The target is the Ricin B lectin domain-containing protein from Rhizoctonia solani.

Target sequence: MIIAPGVYRIRNAKTKTIFDLSREKGFKIHGFGQHDGANQHWFVQQSGEGVTLKNVESGQYAYTTSLQNGSKLFGSGNFSVWDLSRDGNENEWTISFPGTNYIIELKSGSEANGTAIQLWNKTGEIYQKWIFEKLK

Starting nanobody, numbered sequentially along the chain: QVQLVETGGGLVQPGGSLKLSCAASGSVSILGSMGWYRQAPGKQRELVATMPGHIAIISEDSVKGRFTISRDNAKNTVYLQMNSLKPEDTAVYYCNAKTRKPSGPEYWGQGTQVTVSS

Predicted complex (target, then binder):
């Protein structure tokens, strides 16, 4: 299975909560319970060998400026390029910062709304894996 | 596989500048990061600067803004601009590249000597 360009909901494999761009100032990207808002919908677009993730509601990209455990993701007019790799079960994907051991995870695998989505060294934990659900 | 070829090393006076280049060839599409390490005699190899994706990481030893890393992705080349060189910058400088995937293999160049001496 490959991730074709399109619009997706991105679900955490452990908690089933959603990769959500907060509407608050600061544009935090966090785990949040599923709803119909477009701030939970992402254009997955090819960028070289990787992809960009552009929020449908705001037009902002998933972006980071630092590379360490706990580095936060936020919406920005600037973009990061992400590498998608199938990892584990058939529909589970790792989202990594290319050329590093850092991947996108849901902090501590918590299902609480507002839980940080952050970079962390790859450990294989299921909350470091994501399910891409194509919407249209 | 991937081959890395460094150029630009040499002898320079204190206060001078050098620009190192490292061109990657072979299966270059698998690379996600390129950068520079250095090793002075009797010391461990240390990170100088690396550029995964769009983020430049420069070691604290370059805190005064003397070194700048950049990439030309069309040429699969990484550059290290070294200004205000000091004798303590004397080392063999190695190009390094890491694959896109976490914990994937990395590649090293043969190294280029930089000597800062009057």
């Amino acid at each position: 299975m490959i991730i074709a360009p399109g619009v997706y909901r991105i679900r955490n494999a452990k908690t089933k909560t959603i990769f959500d761009l907060s509407r608050e100032k600061g544009f935090k990207i966090h785990g949040f319970g599923q709803h119909d808002g477009a701030n939970q919908h992402w254009f997955v677009q090819q960028s070289g060998e990787g992809v960009t993730l552009k929020n449908v509601e705001s037009g902002q990209y998933a972006y980071t400026t630092s590379l360490q455990n706990g580095s936060k993701l936020f919406g920005s007019g600037n973009f990061s390029v992400w590498d998608l790799s199938r990892d584990g079960n058939e529909n589970e994907w790792t989202i990594s910062f290319p050329g590093t051991n850092y991947i996108i995870e849901l902090k501590s695998g918590s299902e609480a709304n507002g839980t940080a989505i952050q970079l962390w060294n790859k450990t294989g934990e299921i909350y470091q894996k994501w399910i891409f659900e194509k919407l249209k | 596989q991937v081959q890395l070829v460094e150029t630009g090393g040499g002898l320079v006076q204190p206060g001078g500048s050098l620009k190192l280049s490292c061109a990657a060839s072979g299966s270059v599409s698998i690379l996600g990061s390129m950068g520079w390490y250095r090793q002075a005699p009797g010391k461990q190899r240390e990170l100088v600067a690396t550029m995964p994706g769009h983020i430049a990481i420069i070691s604290e030893d370059s805190v005064k803004g003397r070194f700048t890393i950049s990439r030309d992705n069309a040429k699969n080349t990484v550059y290290l601009q070294m200004n205000s060189l000091k004798p303590e910058d004397t080392a063999v400088y190695y190009c390094n590249a890491k694959t896109r995937k976490p914990s994937g293999p990395e590649y090293w160049g043969q190294g280029t000597q930089v000597t800062v001496s009057s």

All structures and effects on binding here are computed estimates, untested by experiment.

Following Thr99Gly in CDR3, our first mutant is predicted to bind the target more tightly. Threonine and glycine alike only graze the target's own Gly99. Elsewhere, binder Ser33 loses contact with target Gly99, binder Pro102 leaves target Lys122, and binder Ser103 gives up a hydrogen bond to target Asn101. The contacts don't explain the gain, but this mutant becomes the parent sequence, the one we build on.

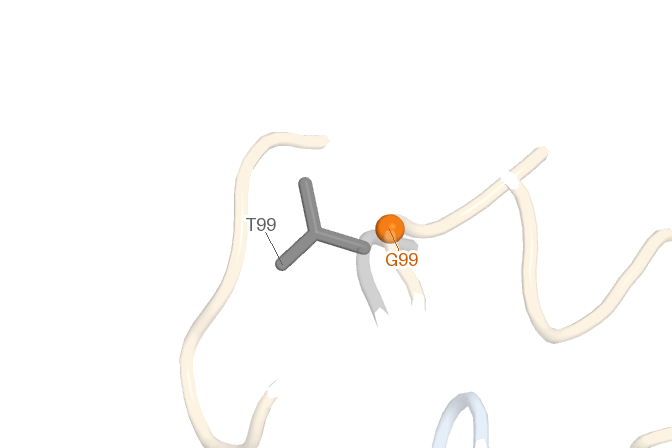
Thr99Gly, with the old side chain gray and the new residue orange; target residues, blue in close-ups, are too distant to appear here. Only one of the repeated predictions is pictured each time, with dashes for its possible hydrogen bonds; the text goes by what most predictions agree on, which may be fewer bonds.

Given Val28Thr in CDR1, we would expect essentially unaltered binding. Neither side chain keeps a steady contact with the target, so trading a methyl group for a hydroxyl probably matters little. The parent sequence stays.

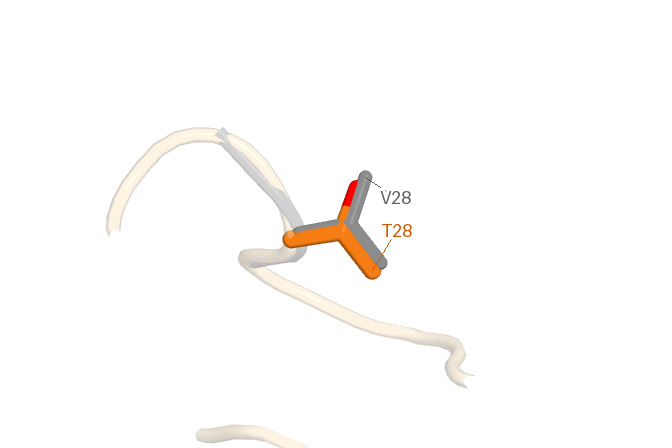
Val28Thr, with no target residue near enough to draw.

In the event of Ile55Lys in CDR2, predicted affinity drops sharply. The isoleucine nestles against target Thr64, Thr65, Ser66, Leu67 and Phe97, whereas the lysine mutant cannot be placed reliably. A charge is presumably costly to bury beside leucine and phenylalanine.

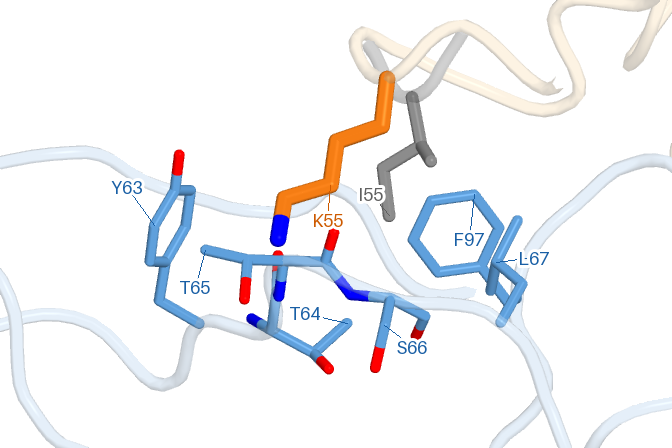
Ile55Lys laid onto the parent's pose, with target Tyr63 through Leu67 and Phe97.

With Gly32Asn in CDR1, the modeled complex seems much more loosely bound. The glycine just brushes target Pro98 and Gly99, and the mutant has no trustworthy binding arrangement. There may be no room for a side chain, or the loop may need glycine's backbone freedom.

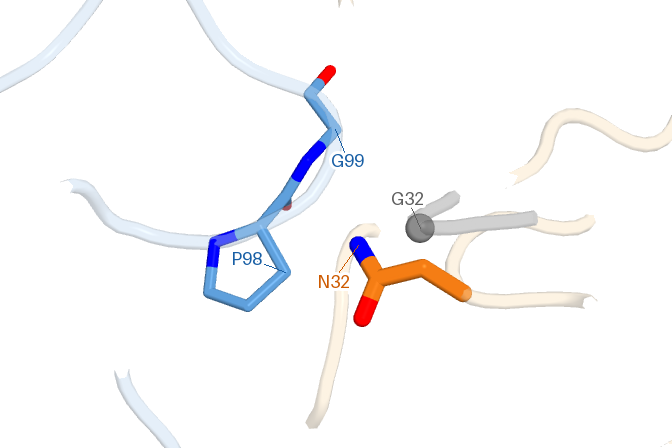
Gly32Asn beside target Pro98 and Gly99.

Following Pro52Ile in CDR2, the binder is predicted to hold the target far more tightly. In the parent, proline touches target Leu67 and Thr100; isoleucine lies against Leu67 and Phe97. Its branched hydrocarbon plausibly suits that hydrophobic pair better. Binder Ser29 also gains a hydrogen bond to target Glu49, which may contribute. The parent sequence now carries Thr99Gly+Pro52Ile.

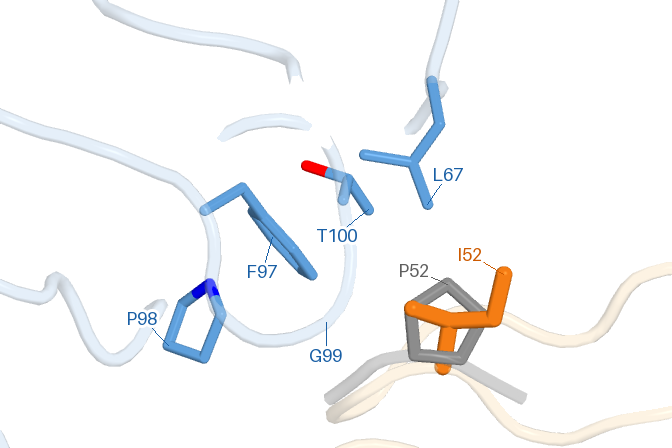
Pro52Ile with target Leu67 and Phe97 through Thr100.

Given Ile55Tyr, we would expect greatly diminished binding. Isoleucine fits between the target's Thr64 to Leu67 loop and Phe97, but with tyrosine no convincing complex emerges. The ring offers plenty of nonpolar surface, so the trouble may be its bulk and flat shape.

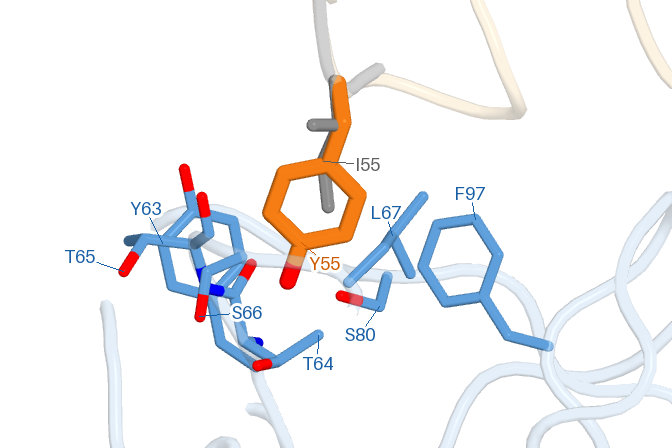
Ile55Tyr laid onto the parent's pose, with target Tyr63 through Leu67, Ser80 and Phe97.

In the event of His54Leu in CDR2, computed affinity falls steeply. The histidine rests against target Tyr63 and Ser80, hydrogen bonding to Ser80 and to the backbone of Thr64. The mutant's placement is uncertain. Leucine's side chain cannot make such bonds, which suggests that this spot needs polar atoms as well as a close fit.

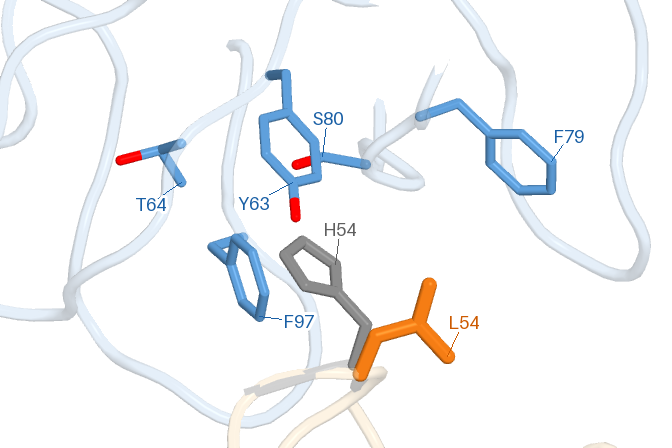
His54Leu laid onto the parent's pose, with target Tyr63, Thr64, Phe79, Ser80 and Phe97.

With Lys101Gly in CDR3, the predicted complex looks far looser. The lysine has no lasting target contact, yet the mutant finds no dependable pose, so direct contacts offer no explanation. Perhaps another glycine makes the loop too flexible to position the neighboring binder Arg100.

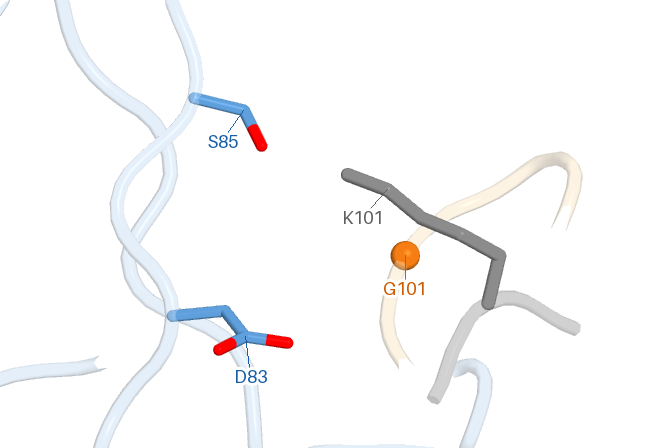
Lys101Gly with target Asp83 and Ser85.

Following Gly53Ile in CDR2, the binder is expected to bind much less tightly. Glycine only skims target Phe97, while isoleucine presses against Phe97 and Pro98. So added contact is no guarantee of a gain. One possibility is that a branched side chain strains the loop carrying binder Ile52, His54 and Ile55.

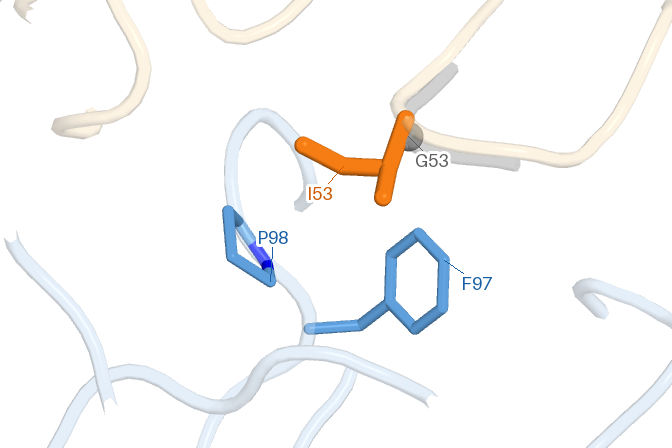
Gly53Ile beside target Phe97 and Pro98.

Given Arg100Lys in CDR3, we would expect severely diminished binding. The arginine lies along target Glu49 and Pro98, forms a salt bridge with Asp83, and shares a backbone-to-backbone hydrogen bond with target Gly99. Lysine keeps the charge, yet the mutant has no well-defined position. Arginine's longer reach and flat guanidinium group probably matter too.

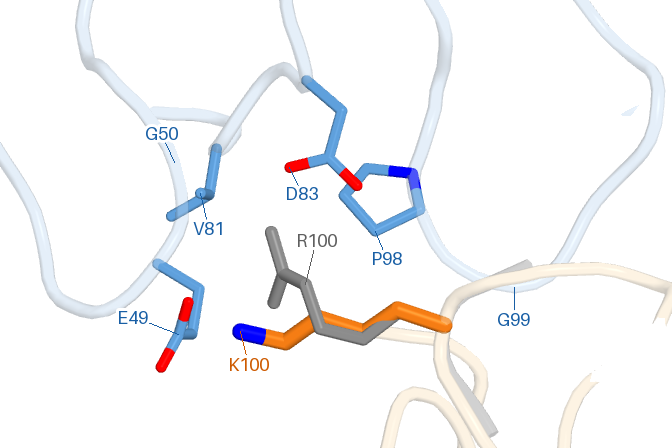
Arg100Lys laid onto the parent's pose, with target residues including Glu49, Asp83, Pro98 and Gly99.

In the event of Ile52Tyr, predicted affinity stays about where it is. Tyrosine keeps isoleucine's contacts with target Leu67 and Phe97 and extends to target Gly99 and Thr100. Covering the hydrophobic pair seems to be what counts, with little net return on the extra reach. We keep Ile52.

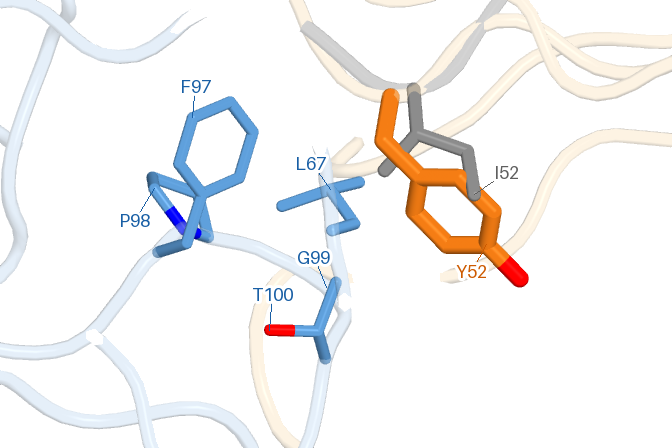
Ile52Tyr with target Leu67 and Phe97 through Thr100.

With Pro102Gln in CDR3, the modeled complex seems more loosely bound. Proline makes only glancing contact with target Thr100 and Asn101; glutamine sits against Asn101 and hydrogen bonds to it. That bond may not repay the cost of stripping water from the amide and holding a flexible side chain still.

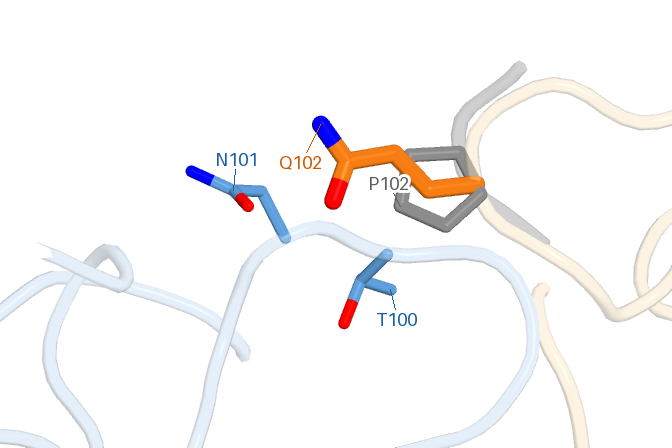
Pro102Gln beside target Thr100 and Asn101.

Following Pro102Leu, the binder is predicted to bind about as tightly as the parent sequence. Leucine meets target Thr100 and Asn101 more fully than proline does, but binder Ser29 loses its packing against target Glu49. These changes may offset each other, and proline stays.

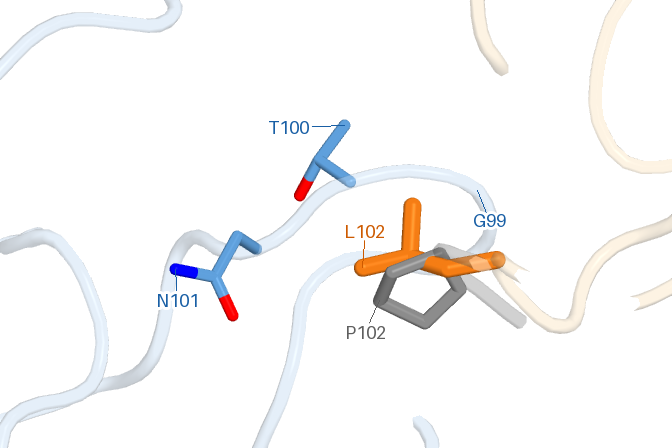
Pro102Leu with target Gly99, Thr100 and Asn101.

Given Ile55Met, we would expect much weaker binding. Isoleucine's fit against target Thr64 through Leu67 and Phe97 gives way to an unreliable pose. Methionine is hydrophobic and similar in size, so the site appears to prefer a compact, branched shape to a flexible, unbranched one.

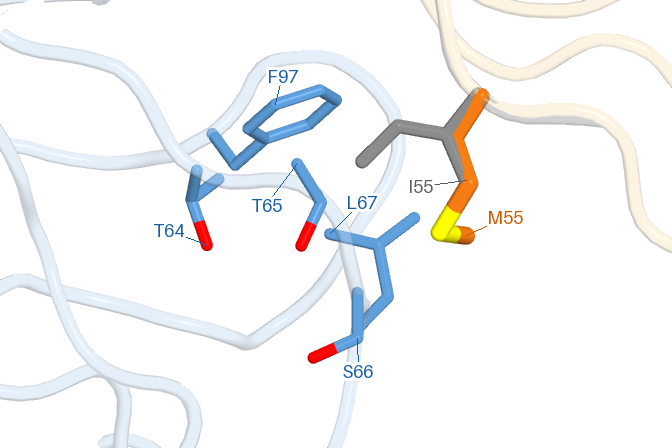
Ile55Met laid onto the parent's pose, with target Thr64 through Leu67 and Phe97.

In the event of Ile55Ser, affinity is predicted to decrease greatly. Again, we cannot say where the mutant sits. Small, polar serine would probably leave unfilled the space that isoleucine occupies between the target's Thr64 to Leu67 loop and Phe97.

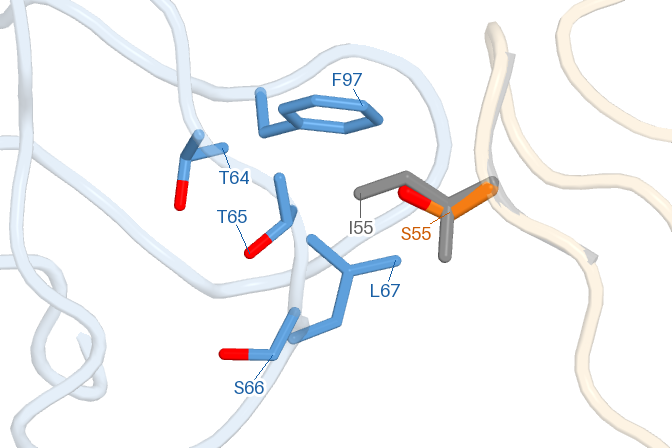
Ile55Ser laid onto the parent's pose, with target Thr64 through Leu67 and Phe97.

With Arg100Gln, the computed complex seems far more loosely bound, and its geometry is unresolved. Shorter, neutral glutamine cannot reproduce the salt bridge to target Asp83. Taken with the lysine result, this suggests that neither polarity nor charge is enough without arginine's shape.

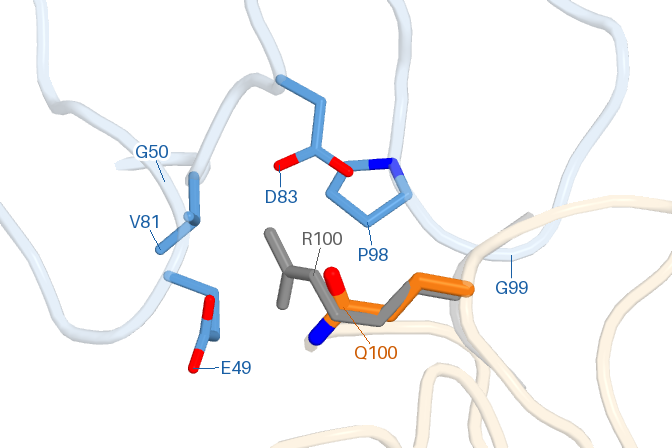
Arg100Gln laid onto the parent's pose, with target residues including Glu49, Asp83, Pro98 and Gly99.

Following Ser29Asn in CDR1, the binder is expected to hold on about as tightly as before. Serine and asparagine both touch target Glu49 and hydrogen bond to it, so either small donor seems to serve. The parent sequence keeps serine.

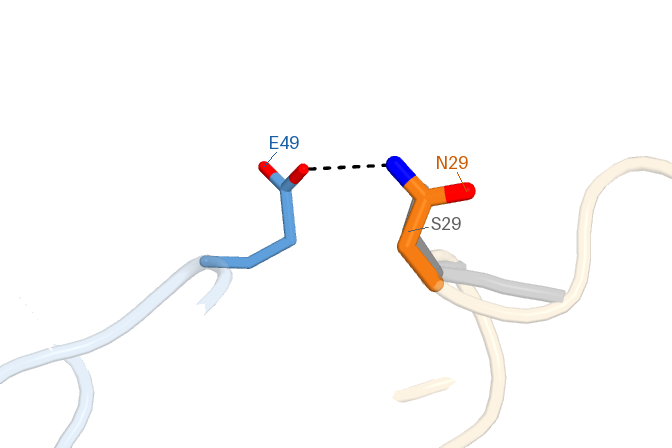
Ser29Asn beside target Glu49.

That leaves Thr99Gly+Pro52Ile as the best design overall. It is predicted to bind far better than the starting nanobody, though confidence in its modeled interface is moderate.

Final sequence: QVQLVETGGGLVQPGGSLKLSCAASGSVSILGSMGWYRQAPGKQRELVATMIGHIAIISEDSVKGRFTISRDNAKNTVYLQMNSLKPEDTAVYYCNAKGRKPSGPEYWGQGTQVTVSS

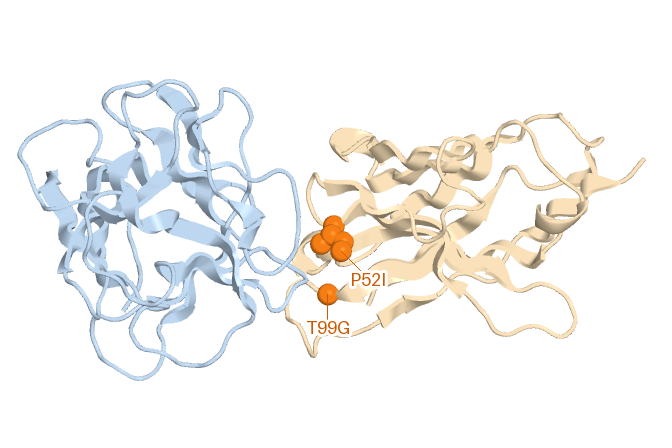
The whole final complex, target pale blue and binder pale orange, with the side chains that differ from the start as orange spheres.

So what does this target want from a binder? The predictions favor an interface carried by binder positions 52, 54, 55 and 100. At 52, they favor a sizable side chain with nonpolar surface, isoleucine or tyrosine, over target Leu67 and Phe97. At 54, they favor histidine, hydrogen bonding to target Ser80 and the Thr64 backbone. At 55, isoleucine suits the surface formed by target Thr64 through Leu67 and Phe97 far better than lysine, tyrosine, methionine or serine. At 100, arginine pairs with target Asp83, and neither lysine nor glutamine stands in for it.

Around that core, the predictions favor glycine at binder position 99, accept serine or asparagine at 29 facing target Glu49, and prefer proline or leucine to glutamine at 102. They argue against adding bulk at binder Gly32 or Gly53 and against reducing binder Lys101 to glycine, since even residues with little target contact may be holding the binding loops in shape.